# Nanobody side chains at the surface of UPF0235 protein BDD14_3499

The target, UPF0235 protein BDD14_3499: MNSDLNPEAQFARDLPDGSTVTVRIHPGAKKDAVTGTHAGAVKIALSAPPIDGRANEALIAFVAEQLHLPRSRVALLSGASSRSKVLRIAGKSAAEVQAALSPSVDC

The starting nanobody: QLQLVESGGGLVQAGGSLRLSCTASGSTVLMGWFRQGPGKEREFVAYITTIYGITYYADSVKGRFTISRDNAKNTLYLQMNSLKSEDTAVYYCAALSPEDIYNYVWGKGTRVTVSS

The site centres on target strands carrying Leu77, Val86 and Arg88. Around them lie the target's Arg13 to Thr22 stretch and a helical turn bearing Ser72 and Arg73. The nanobody meets this surface with its three binding loops, CDR1 to CDR3, and nearby framework residues.

All structures are computed, and each outcome is a prediction from a modelled interface, not a measurement. Numbering is sequential along each chain, without an antibody scheme, and residues belong to the binder unless marked as the target's. Each mutant is made from the baseline, the best design so far, and compared with it.

## Contacts across the target's strands and helical turn

Problem: What does p.Tyr102Trp, in CDR3, do?

Solution: It is predicted to impair binding. Tyr102 rests against target Arg13 and hydrogen-bonds to target Thr22. Tryptophan lacks the hydroxyl and may be too bulky, though the mutant cannot be placed reliably. Tyrosine stays.

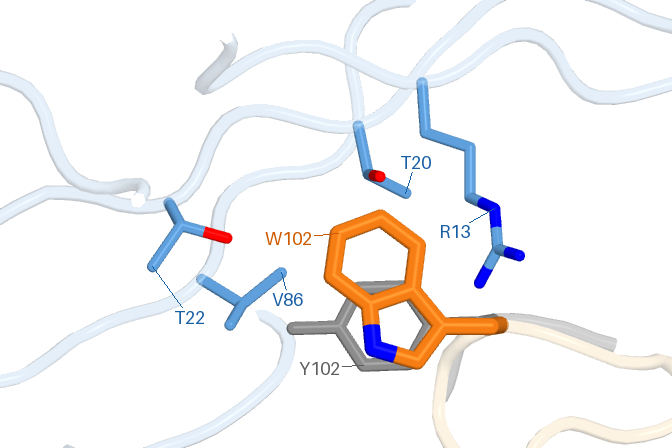
Position 102 in p.Tyr102Trp, with the old side chain gray, the new one orange, and target Arg13, Thr20, Thr22 and Val86 blue. Only one of the repeated predictions is pictured each time, with dashes for its possible hydrogen bonds; a bond that most other predictions lack is treated as absent in the text.

Problem: How do p.Leu30Asp, p.Tyr56Glu and p.Tyr104His fare together?

Solution: The modelled interaction gets weaker, so none is kept. In the baseline, Leu30 lies against target Leu77 and Arg88, Tyr56 hydrogen-bonds to target Arg73, and Tyr104 to target Asp17 and Arg88. Acids near arginines may not repay the lost packing, but the new geometry is uncertain and no swap is isolated.

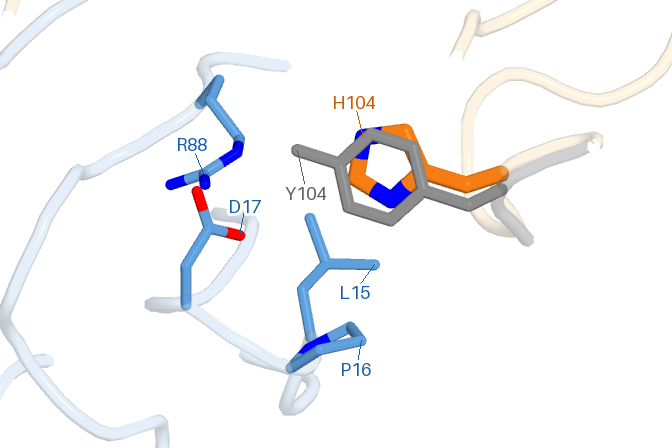
The p.Tyr104His swap, overlaid on the baseline pose, near target Pro16, Asp17 and Arg88.

Problem: What follows from p.Val29Ile in CDR1?

Solution: Predicted binding is weaker, and valine remains. Val29 touches target Leu77. Isoleucine is also hydrophobic and branched, so its extra carbon may cause crowding, although no dependable model shows this.

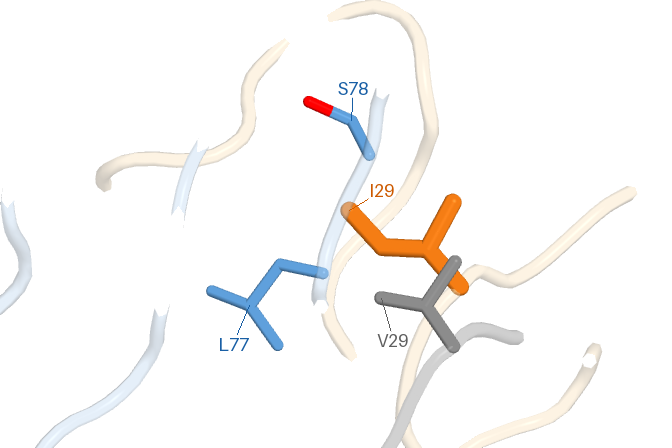
The p.Val29Ile swap beside target Leu77 and Ser78.

Problem: What about p.Tyr56Asp, just past CDR2?

Solution: This swap is predicted to impair binding and is dropped. Tyr56 lies against target Arg73 and Ala90 and hydrogen-bonds to that arginine. Aspartate's contacts are unresolved, but despite its complementary charge it is probably too short to replace the ring.

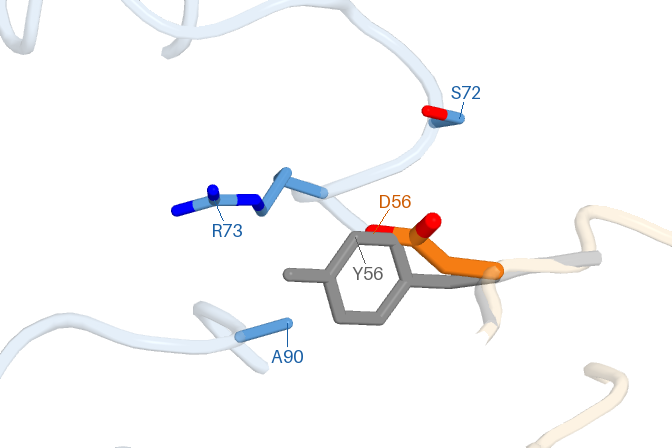
The p.Tyr56Asp swap, overlaid on the baseline pose, with target Ser72, Arg73 and Ala90.

Problem: How does an aromatic ring, p.Val29Phe, compare?

Solution: The modelled interaction gets weaker, leaving the baseline unchanged. Valine's contact with target Leu77 gives way to an uncertain arrangement. As with isoleucine, limited room is a plausible cause.

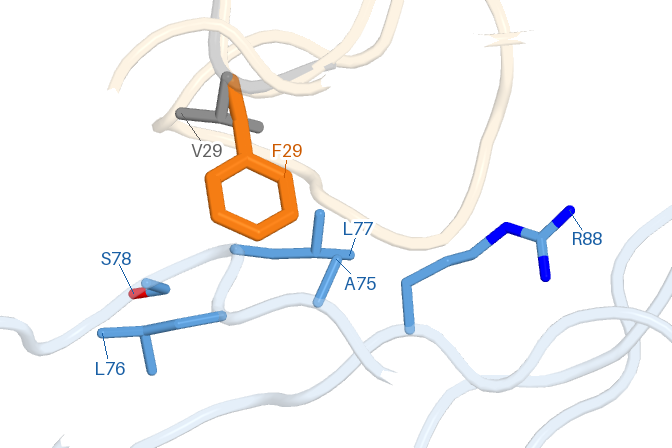
The p.Val29Phe swap, overlaid on the baseline pose, near target Ala75 to Ser78 and Arg88.

Problem: What happens with p.Tyr102His?

Solution: Predicted binding is much stronger, and this mutant becomes the baseline. His102 keeps the contact with target Arg13 but hydrogen-bonds to target Thr20 instead of Thr22. Elsewhere, Ile51 gains contact with target Ser78, Leu96 with target Leu15, and Tyr104 now also presses against target Asp17. The smaller polar ring may let the whole nanobody settle more snugly.

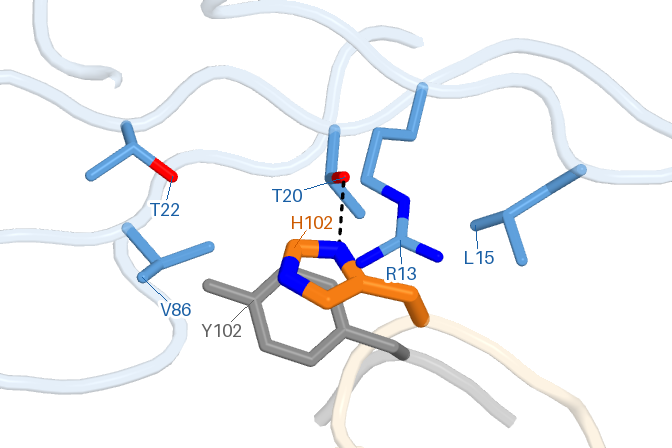
The p.Tyr102His swap among target Arg13, Leu15, Thr20 and Thr22.

## The CDR2 and CDR3 faces and their neighbours

Problem: What is the combined effect of p.Val29Phe, p.Tyr52Ile and p.Ile54Tyr?

Solution: They are predicted to impair binding severely and are discarded. In the baseline, Tyr52 hydrogen-bonds to target Asn56 and touches target Leu76, while Ile54 meets target Ala75. Isoleucine cannot make that bond, and Phe29 is unfavourable alone in the starting design. Without a reliable structure, each swap's share is unclear.

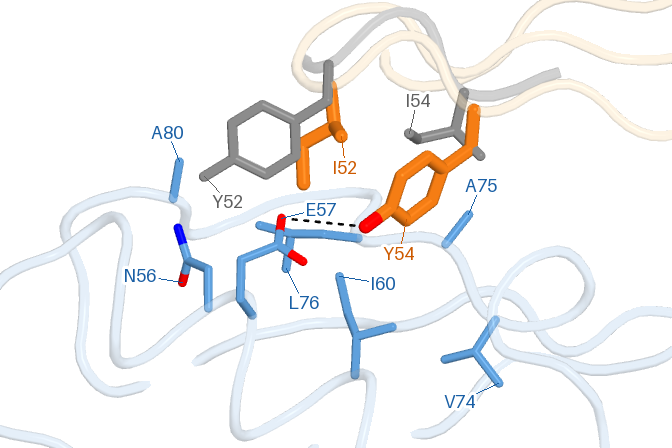
The p.Ile54Tyr and p.Tyr52Ile swaps near target Asn56, Ala75 and Leu76.

Problem: How does p.Ile51Gln, in CDR2, fare?

Solution: The modelled interaction gets weaker, so isoleucine stays. Ile51 nestles against target Leu76, Leu77, Ser78 and Ala80, whereas glutamine only grazes the alanine. Tyr52 also loses its hydrogen bond to target Asn56, and Ile101 its contact with target Leu77. A hydrophobic side chain here seems to help seat the loop.

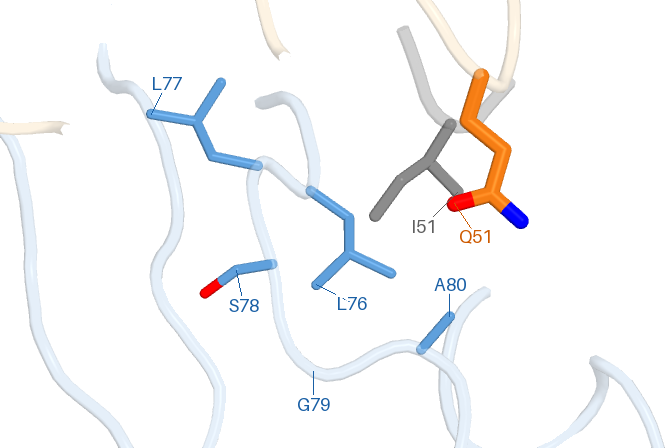
The p.Ile51Gln swap along target Leu76 to Ala80.

Problem: What does p.Tyr104His do on its own?

Solution: Predicted binding is much weaker, and tyrosine is retained. Tyr104 lies along target Leu15, Pro16 and Asp17, hydrogen-bonding to the aspartate. Histidine's placement is uncertain, but it probably lacks the reach to do both jobs.

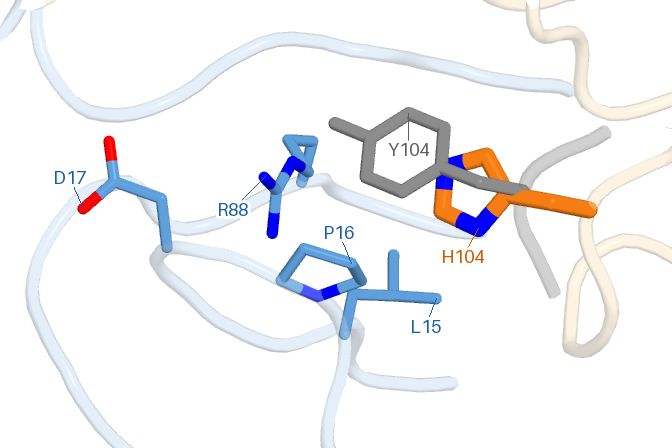
The p.Tyr104His swap with target Leu15, Pro16, Asp17 and Arg88.

Problem: What comes of combining p.Ile51Gln, p.Asp100Asn and p.His102Phe?

Solution: The modelled interaction gets far weaker, and the baseline stands. Asp100 has no consistent target contact to lose, but phenylalanine cannot reproduce histidine's hydrogen bond to target Thr20, and Gln51 is unfavourable alone. Either could contribute, though the mutant's contacts cannot be read with confidence.

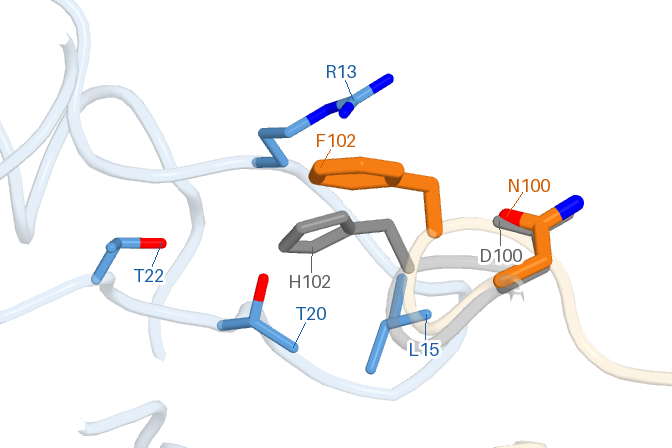
The p.His102Phe and p.Asp100Asn swaps, overlaid on the baseline pose, near target Arg13 and Thr20.

Problem: How do p.Leu30Ile, p.Leu96Gln and p.His102Asp perform?

Solution: Together they are predicted to impair binding greatly, and none carries forward. They alter the branching against target Leu77 and Arg88, put an amide where Leu96 meets target Leu15, and remove the ring beside target Arg13. Poorer packing is plausible, but no trustworthy model confirms it.

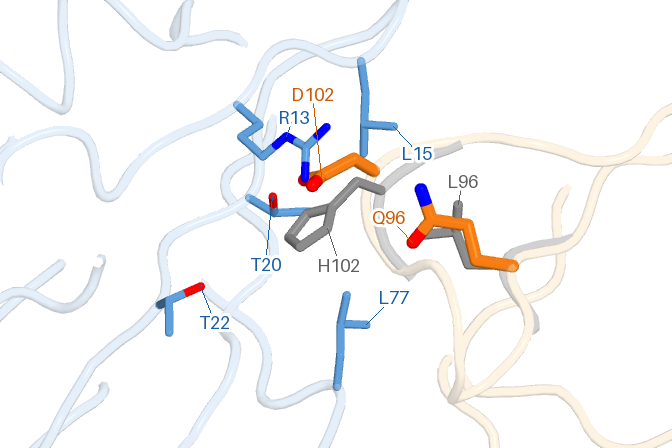
The p.His102Asp and p.Leu96Gln swaps, overlaid on the baseline pose, with target Arg13, Leu15 and Thr20.

Problem: What is the effect of p.His102Pro?

Solution: Predicted binding is far weaker, so histidine stays. Proline's side chain cannot hydrogen-bond to target Thr20, and its restricted backbone may pull CDR3 away from target Arg13. Where the loop ends up is unresolved.

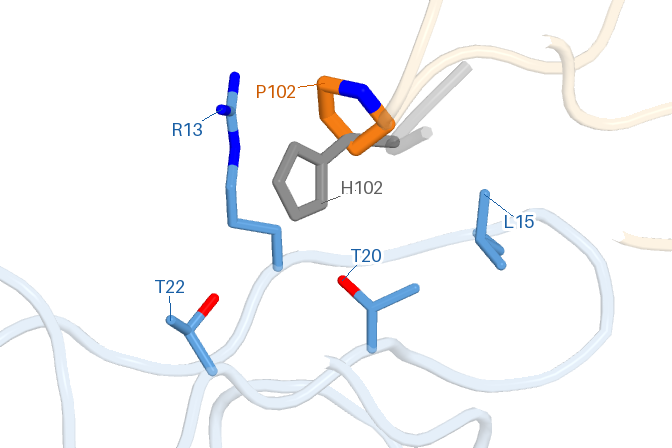
The p.His102Pro swap, overlaid on the baseline pose, beside target Arg13, Thr20 and Thr22.

Problem: What results from p.Leu30Pro, p.Leu96Phe and p.Tyr104Asn?

Solution: The modelled interaction gets much weaker, and all are set aside. Leu96 and Tyr104 both meet target Leu15, where phenylalanine may crowd and asparagine fall short. Proline could disturb CDR1 near target Leu77. With no settled structure, these possibilities cannot be separated.

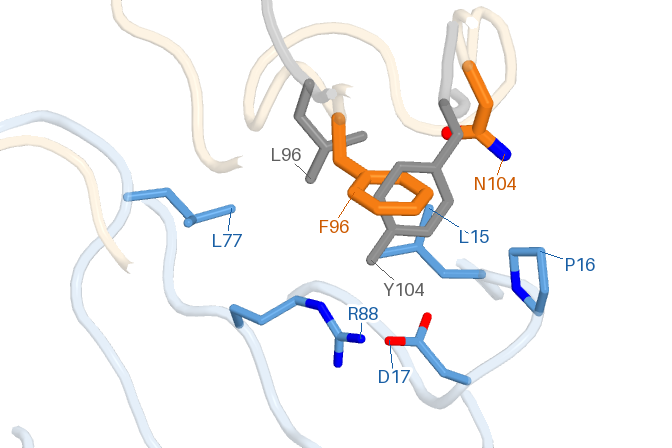
The p.Tyr104Asn and p.Leu96Phe swaps, overlaid on the baseline pose, near target Leu15, Pro16 and Asp17.

Problem: What about p.Tyr47Ile, just before CDR2?

Solution: It is predicted to impair binding sharply and is not kept. Tyr47 leans on target Arg88 in this baseline. A flat ring probably suits arginine better than a short branched chain does, although isoleucine's contacts remain unknown.

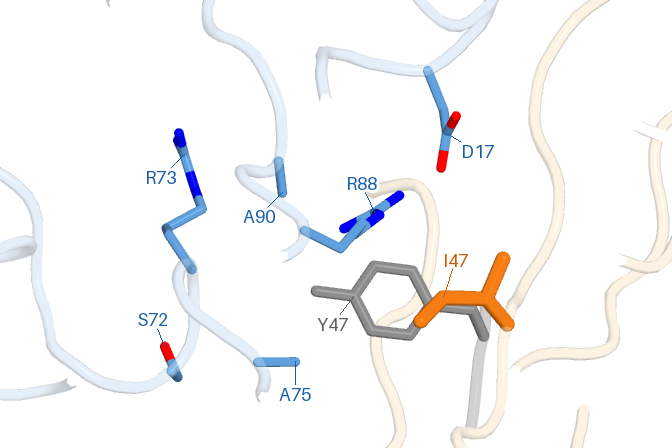
The p.Tyr47Ile swap among target Ser72, Ala75, Arg88 and Ala90.

## Along the target strand bearing Leu77

Problem: How does p.Val29Ala compare with the baseline?

Solution: It is predicted to improve binding and carries forward. Alanine touches target Leu77 just as valine does, so the contacts alone do not explain the gain. Alongside the isoleucine and phenylalanine mutants, it suggests that less hydrophobic bulk fits better here.

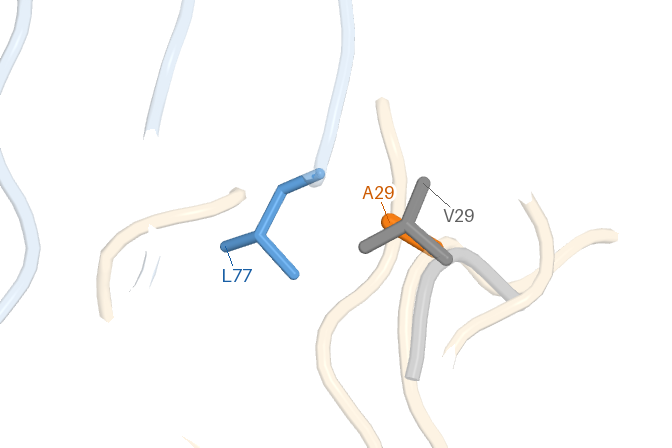
The p.Val29Ala swap beside target Leu77.

Problem: What do p.Ala29Asp, p.Ile54Thr and p.Asn103Ser do together?

Solution: The modelled interaction gets stronger, and all three join the baseline. Asp29 keeps the contact with target Leu77, and Thr54 that with target Ala75. Ser103 brushes target Leu15, whereas Asn103 has no stable partner, and Tyr47 gains contact with target Ala75. These positions appear to accept compact polar residues, but no single swap can take the credit.

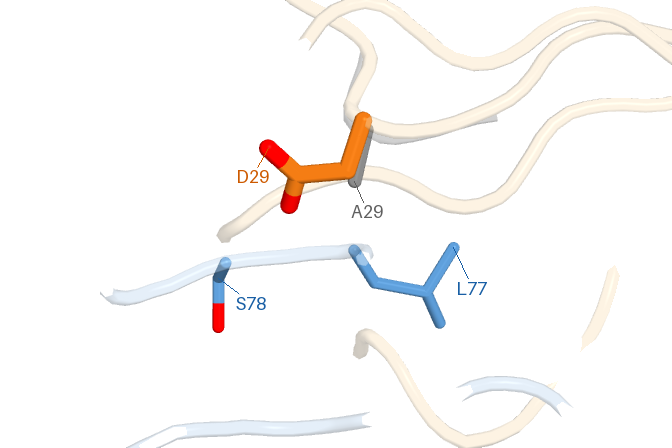
The p.Ala29Asp swap near target Leu77 and Ser78.

Problem: What happens with p.Ile101Ser in CDR3?

Solution: Predicted binding is much weaker, so isoleucine remains. Ile101 sits against target Leu77 and Val86, while serine only skims these and target Thr20. Phe34 gains contact with target Pro16, but Tyr47 loses target Ala75. Serine is probably too small and polar to cover this hydrophobic patch.

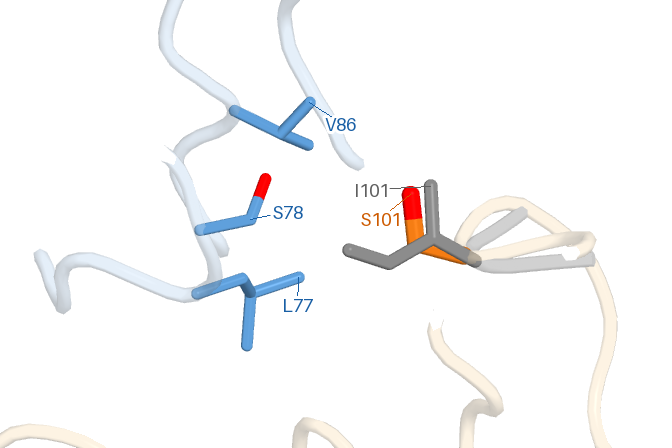
The p.Ile101Ser swap with target Leu77, Ser78 and Val86.

Problem: How do p.Ile51Gly, p.Tyr56Asn and p.Ser103Arg fare?

Solution: The modelled interaction gets far weaker, and the baseline holds. Glycine removes the side chain facing target Leu76, Ser78 and Ala80, and asparagine replaces the ring over target Ser72, Arg73 and Ala90. Arginine adds bulk and charge near target Leu15. Any of these could matter, and the mutant's orientation is uncertain.

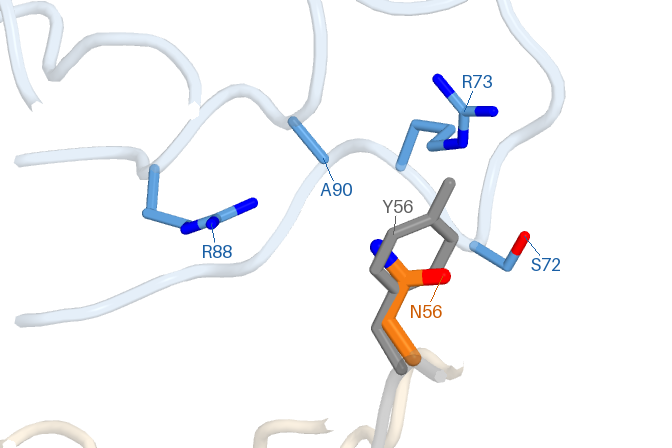
The p.Tyr56Asn swap near target Ser72, Arg73, Arg88 and Ala90.

## The whole interface

The best design in the series carries p.Val29Asp, p.Ile54Thr, p.Tyr102His and p.Asn103Ser. Its interface is modelled with confidence, and its predicted binding is much stronger than the starting nanobody's.

Its sequence: QLQLVESGGGLVQAGGSLRLSCTASGSTDLMGWFRQGPGKEREFVAYITTIYGTTYYADSVKGRFTISRDNAKNTLYLQMNSLKSEDTAVYYCAALSPEDIHSYVWGKGTRVTVSS

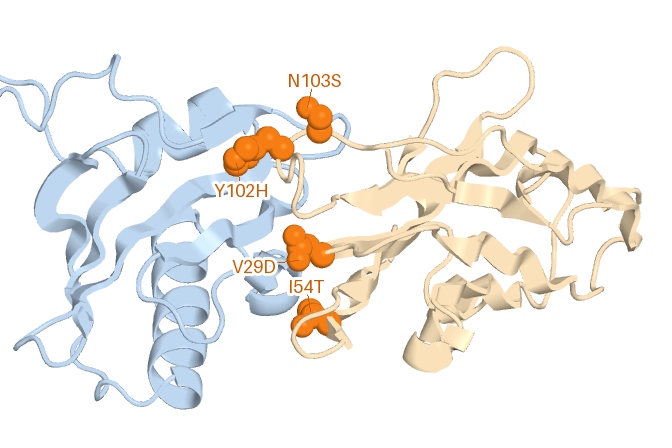
The final complex, with the target pale blue, the binder pale orange and side chains that differ from the start as orange spheres.

The predictions favour hydrophobic cover for the target's strands: Ile101 on target Leu77 and Val86, and Ile51 on target Leu76, Ser78 and Ala80. They favour tyrosines beside its charged residues, with Tyr47 at target Arg88, Tyr56 at target Arg73, and Tyr104 hydrogen-bonding to target Asp17 and Arg88. At 102 they prefer histidine, a small polar ring that touches target Arg13 and bonds to target Thr20. Leu30, Tyr52 and Leu96 also form part of the interface, though they are varied only in combinations.

Position 29 does best with a compact residue, either alanine or, alongside Thr54 and Ser103, aspartate. The predictions argue against larger hydrophobic residues at 29, polar replacements for Ile51 or Ile101, tryptophan or proline at 102, and shorter side chains in place of Tyr47, Tyr56 or Tyr104.